# Designing a minibinder against ribosome-binding factor A

A methionine on a β-strand marks this site on ribosome-binding factor A from the Patescibacteria group, with a loop and charged helices nearby. The binder is a 70-residue helical miniprotein. All structures and binding outcomes here come from computer prediction, and none has been measured.

Target sequence: MFSRIDRLNELLKREIGEILLKEEDFDRDILVTITEVDVSGDLSEAKVFVSVMPANRRQEIMRSLNSDIYEIQKMLDRKLNIKKVPKIIFYEEKRVEEAGRIEELISKIHKDDS

Starting binder: SPEETADRFQALSAELAFLLRDMEENGDTSPGSFARAMGLVEEARRVAGDDPAYRRQADRHERMLESLRQ

Backbone model:
């Protein structure tokens, strides 16, 4: 059903998201959200797409994330305990048209019986 | 399970991030959009339960939403 790449994308999204939430100290007025992870076909690299708000802080925060990338990678490497963890790079998430696809994926994770 | 909670929270967060960004880019301050975004915030809080990091993130979403009022 899901490919190994799809499973790794979801694993990385979850674990990098946890690291950002728990280890990064963003200002209270800054919202950083991982929206997608795209692991390369050879599993060596992963693009990590993030949404940053407000817009006027986006470049600053993207630079900060990529400046911290070695420390974030180290935390990820320890957390995952797998043979080879892809090298991550943070990219800005950008388009509204991709939201429809995300909503399709959310419907499969559906927790309506709360 | 903690994994299901993390997956659910991240899915809600991603949907909320797209909605908030769309509202910001379009200057959308309609009551309908605020109600939809606030519904997602409340669901994210429910999923977060007692986890302090998830609760803080849900609070950031709400603060961002409120900052979009004119």
């Amino acid at each position: 059903m899901f490919s190994r790449i799809d499973r790794l994308n979801e694993l990385l999204k979850r674990e990098i998201g946890e690291i950002l939430l728990k280890e990064e100290d963003f200002d209270r007025d800054i919202l950083v959200t991982i929206t997608e992870v795209d692991v390369s076909g050879d599993l060596s690299e992963a693009k990590v797409f993030v949404s940053v708000m407000p817009a006027n802080r986006r470049q600053e925060i993207m630079r900060s994330l990529n400046s911290d990338i070695y420390e974030i990678q180290k935390m990820l490497d320890r957390k995952l305990n797998i043979k080879k963890v892809p090298k991550i790079i943070f990219y800005e998430e950008k388009r509204v048209e991709e939201a429809g696809r995300i909503e399709e994926l959310i419907s499969k994770i559906h927790k309506d019986d709360s | 399970s903690p994994e299901e909670t993390a997956d659910r929270f991240q899915a809600l967060s991603a949907e909320l991030a797209f909605l908030l960004r769309d509202m910001e880019e379009n200057g959308d301050t309609s009551p309908g959009s605020f109600a939809r975004a606030m519904g997602l915030v409340e669901e994210a809080r429910r999923v977060a339960g007692d986890d302090p990091a998830y609760r803080r993130q849900a609070d950031r979403h709400e603060r961002m939403l409120e900052s979009l009022r004119q």

The binder's first helix runs from target Arg14 past Thr33 and Thr35 to that methionine, Met53. Its third helix faces target Leu21 and the stretch from Phe26 to Val32. Each variant changes the current lead, initially the starting binder, and is compared with it.

## Phe18Leu + Arg21Ala + Asp22Ser

Q: What do these first-helix changes do together?

A: Computed binding goes up, and this variant becomes the current lead. Leu18 keeps the phenylalanine's contacts with target Thr35 and Glu93. Arg21 had a salt bridge to target Glu92 but sat near the like-charged Arg58; Ala21 instead rests against target Val96, which Ser22 grazes. No single change can be credited.

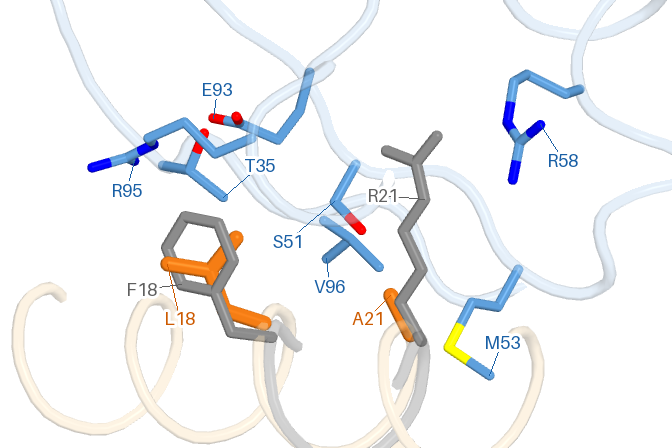
Arg21Ala and Phe18Leu near target Thr35, Glu93 and Val96, with old side chains gray, new ones orange and target residues blue. Only one of the repeated predictions is pictured each time, with dashes for its possible hydrogen bonds; the text goes by what most predictions agree on, which may be fewer bonds.

## Ala44Leu

Q: How does a larger side chain fare in the second helix?

A: It is predicted to strengthen binding and joins the current lead. Neither alanine nor leucine makes steady contact with the target, so the interface offers no explanation. Leucine may improve packing within the binder.

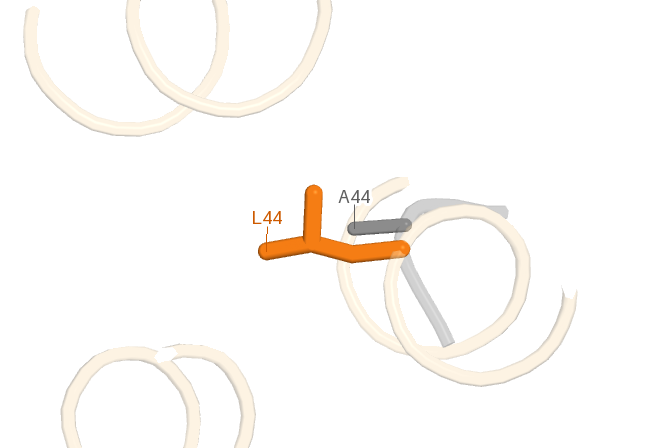
Ala44Leu, with no target residue close enough to draw.

## Asp7Glu

Q: What follows from lengthening this first-helix acid?

A: Computed binding stays about level, and Asp7 is kept. Glutamate still touches target Arg14, but loses aspartate's salt bridge to it and approaches the negatively charged target Glu10.

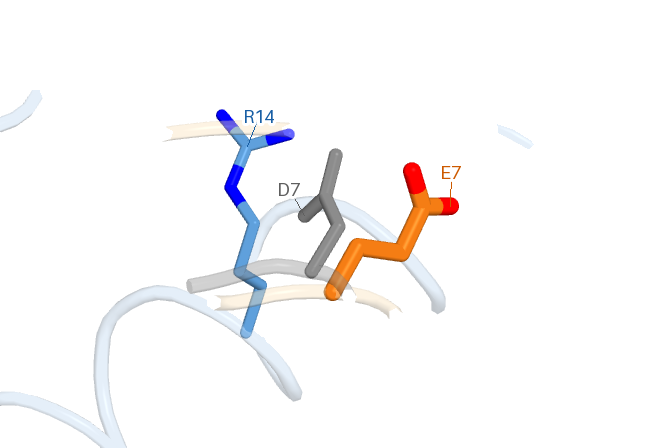
Asp7Glu beside target Arg14.

## Asp7Asn

Q: And from removing its charge?

A: Predicted binding again holds steady, so the current lead stands. Asn7 hydrogen-bonds to target Arg14, while binder Glu3 picks up a salt bridge to that arginine. The bridge from position 7 seems dispensable.

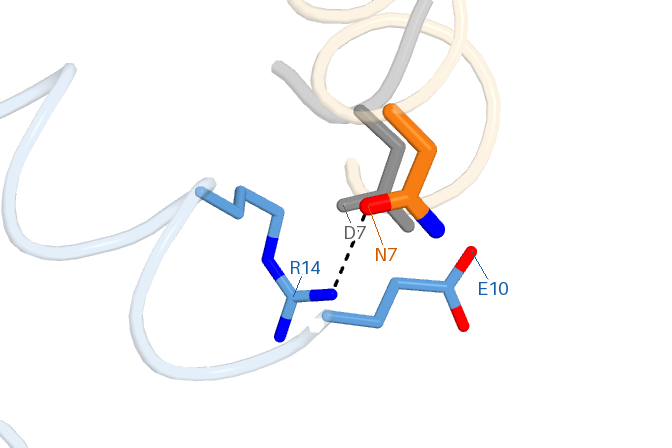
Asp7Asn with target Glu10 and Arg14.

## Arg60Trp

Q: What does tryptophan do here in the third helix?

A: The variant is a far poorer predicted binder and is dropped. Arg60 hydrogen-bonds to the backbone of target Phe26, Asp27 and Ile30, whereas tryptophan bonds only to that of Arg28. Binder Asp51 also loses its salt bridge to target Lys22, and binder Gln57 its bond to target Val32. A rigid ring probably cannot replace arginine's long reach and spread of hydrogen-bond donors.

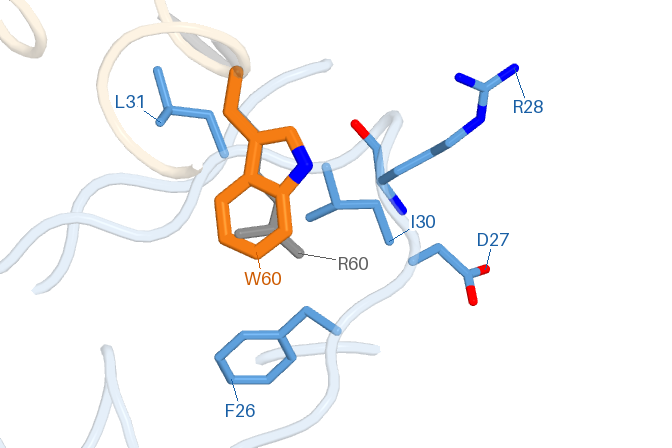
Arg60Trp at target Phe26, Asp27, Arg28 and Ile30.

## His61Val

Q: What happens when the neighboring histidine becomes valine?

A: Computed binding hardly moves, and His61 stays. Both side chains lie against target Leu31, suggesting that this contact does not need histidine's polar ring.

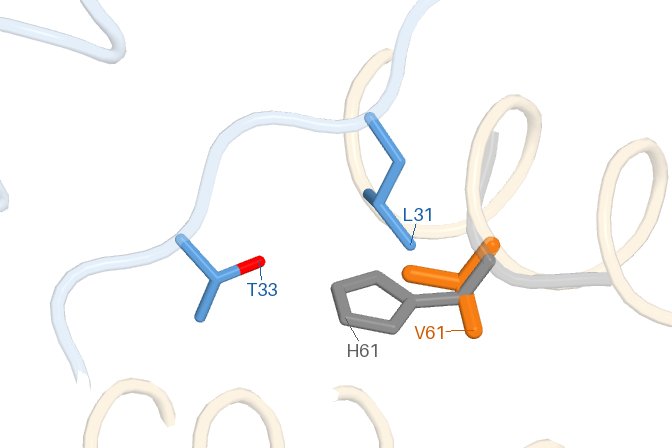
His61Val near target Leu31 and Thr33.

## Leu18Ala + Gln57Lys + Arg60Asp

Q: How does this combination across the first and third helices fare?

A: It is predicted to bind worse and is set aside. Ala18 no longer reaches target Thr35 or Glu93. Lys57 still touches target Leu21 but lacks glutamine's bond to the Val32 backbone. Asp60, unable to donate hydrogen bonds to backbone carbonyls, merely touches target Arg28. Any of these losses could contribute.

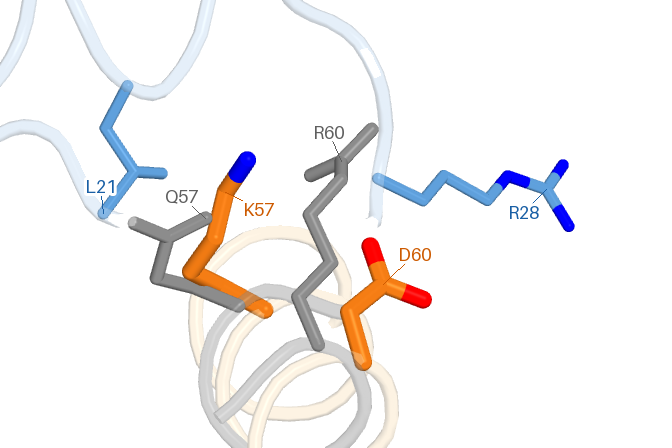
Arg60Asp and Gln57Lys near target Leu21 and Arg28, with the old binder overlaid on the new pose.

## Arg60Gln

Q: What about a neutral, polar side chain at position 60?

A: Computed binding goes down, so Arg60 remains. Glutamine keeps the backbone bond to target Ile30 but loses those to Phe26 and Asp27, along with the Arg28 contact. As with tryptophan, the likely cost is a looser hold on the loop.

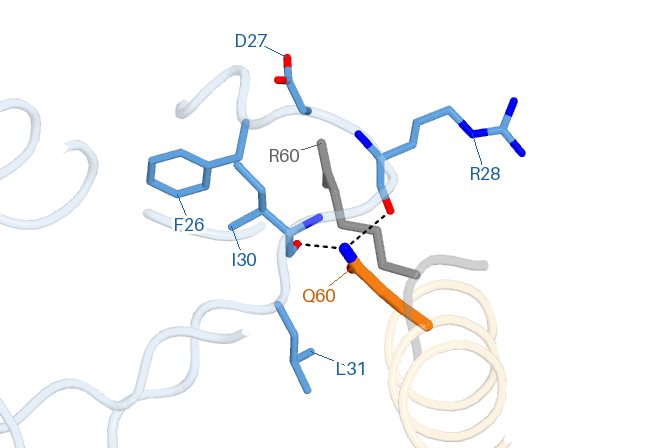
Arg60Gln at target Phe26, Asp27, Arg28 and Ile30.

## Ala14Tyr

Q: What is the effect of tyrosine midway along the first helix?

A: It is predicted to weaken binding sharply and is rejected. Ala14 just brushes target Thr33, Ile34 and Thr35. Tyrosine presses against Thr35, while binder Leu18 loses touch with target Thr35 and Glu93, and binder Gln10 loses its bond to the target Ile34 backbone. The ring probably keeps the helix from settling onto the strand.

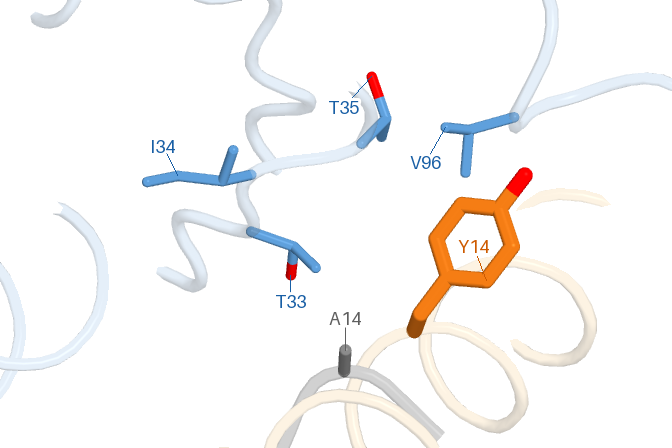
Ala14Tyr beside target Thr33, Ile34 and Thr35.

## Ala21Arg

Q: What happens when position 21 returns to arginine?

A: Predicted binding is about the same, and Ala21 is retained. Arginine trades the contact with target Val96 for backbone bonds to Glu93 and Arg95, and again sits near target Arg58. Removing it therefore seems unlikely to explain the first variant's gain by itself.

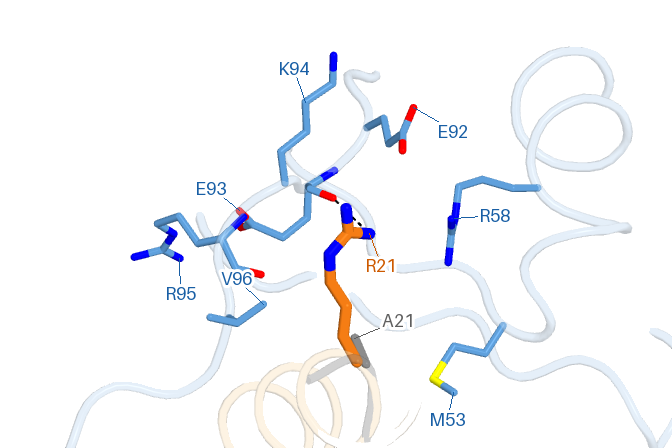
Ala21Arg near target Arg58, Glu93, Arg95 and Val96, with the old binder overlaid on the new pose.

## Ser13Leu

Q: How does leucine compare with this first-helix serine?

A: Computed binding shows no real change, so Ser13 stays. Serine grazes target Thr33, and leucine only skims Thr33 and Leu21, apparently burying little extra surface.

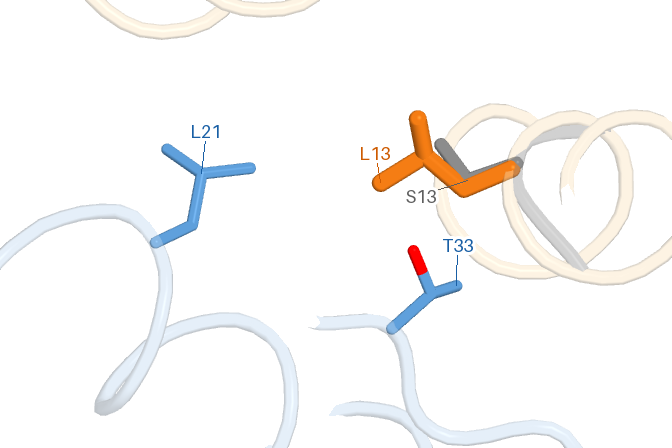
Ser13Leu near target Leu21 and Thr33.

## Gln10Phe

Q: What does an aromatic ring do one turn earlier?

A: This variant is a better predicted binder and becomes the current lead. Gln10 touched target Lys13 and hydrogen-bonded to the Ile34 backbone. Phenylalanine gives up that bond but lies along target Lys13, Arg14, Gly17, Glu18 and Leu21. Because glycine has no side chain, it plausibly leaves a hollow for the ring, lined by leucine and the carbon stems of the charged residues.

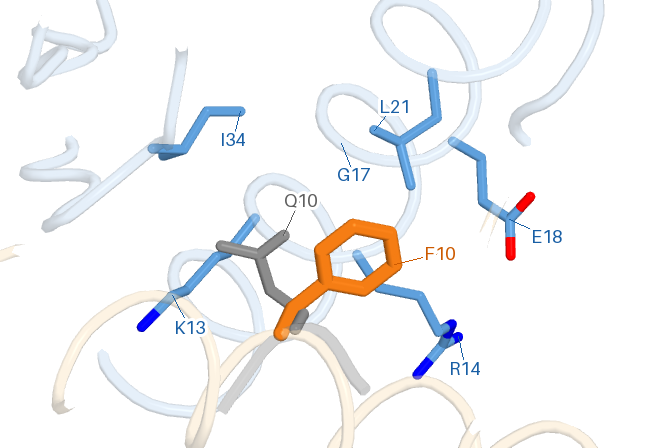
Gln10Phe among target Lys13, Arg14, Gly17, Glu18 and Leu21.

## Leu18Val

Q: What comes of shortening this first-helix leucine?

A: The predicted effect on binding is negligible, and Leu18 is kept. Valine loses the contact with target Glu93 but holds the one with Thr35, which may be enough.

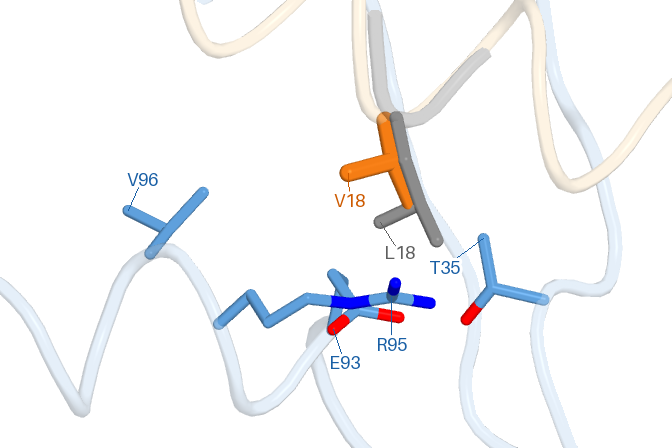
Leu18Val near target Thr35 and Glu93.

## Glu24Ser

Q: How does serine fare late in the first helix?

A: Computed binding is essentially unchanged, leaving Glu24 in place. Glutamate rests on target Met53, which serine scarcely reaches, so this contact appears to add little.

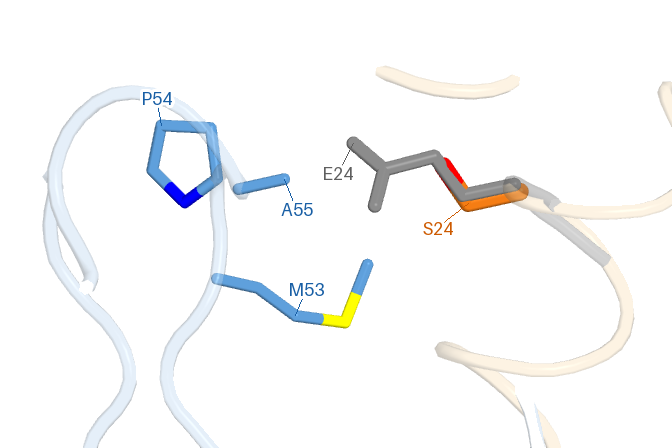
Glu24Ser near target Met53, Pro54 and Ala55.

## Arg56Phe

Q: What does phenylalanine do at this third-helix position?

A: The variant is predicted to bind about as well, and is not adopted. Arg56 has no steady target partner, while phenylalanine meets target Arg28. The new contact may be too exposed to matter.

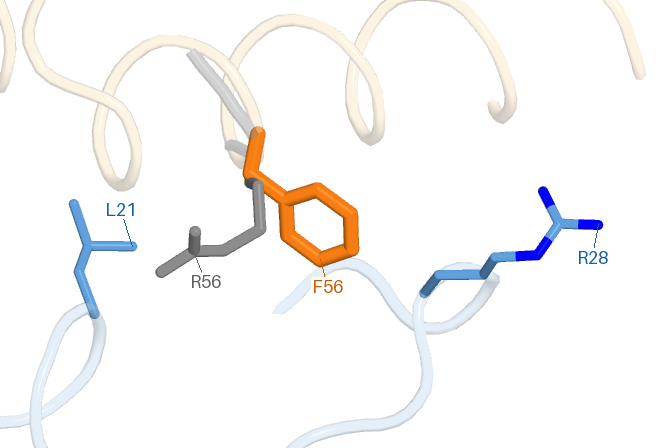
Arg56Phe near target Leu21 and Arg28.

## Glu3Leu

Q: What happens with leucine near the binder's N-terminus?

A: Computed binding stays much the same, and Glu3 remains. Either residue leans on target Arg14, so charge seems unimportant at this position.

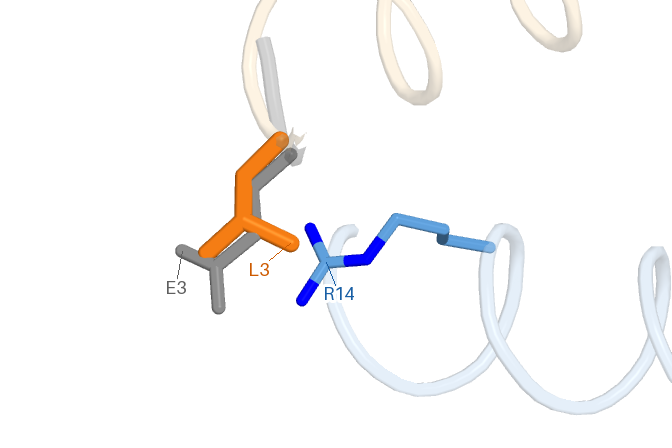
Glu3Leu beside target Arg14.

## The final design

The best design carries Gln10Phe + Phe18Leu + Arg21Ala + Asp22Ser + Ala44Leu. It is a far better predicted binder than the start, and its interface is modelled with confidence.

Final binder: SPEETADRFFALSAELALLLASMEENGDTSPGSFARAMGLVEELRRVAGDDPAYRRQADRHERMLESLRQ

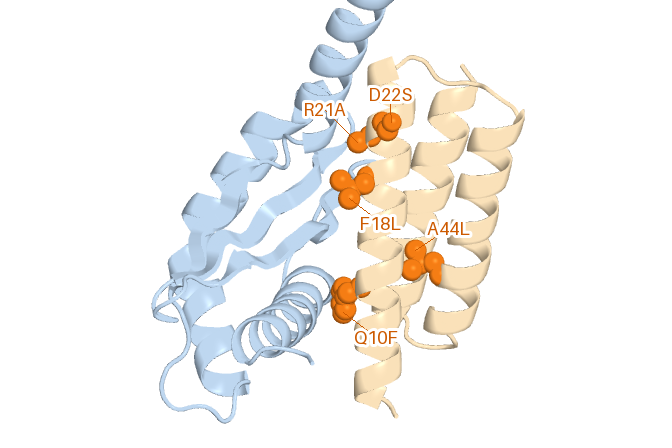
The whole final complex, with the target pale blue, the binder pale orange and side chains that differ from the start as orange spheres.

## What this target wants

The predictions favor an aromatic ring at binder position 10, over target Gly17, and a small residue at 14, where the helix crosses target Thr33 to Thr35. At 60 they favor arginine, which bonds to the backbone of the target loop around Phe26. Leucine or valine at 18 suits target Thr35, and leucine is preferred to alanine at 44, away from the interface.

Binder Leu20 and Met64 cover target Met53, and binder Tyr54 and Gln57 meet target Leu21, although none was changed on its own. Positions 3, 7, 13, 21, 24, 56 and 61 tolerate the replacements tried, with no clear predicted gain. The models argue against a bulky side chain at 14 and against replacing Arg60 with anything that loosens its hold on the loop.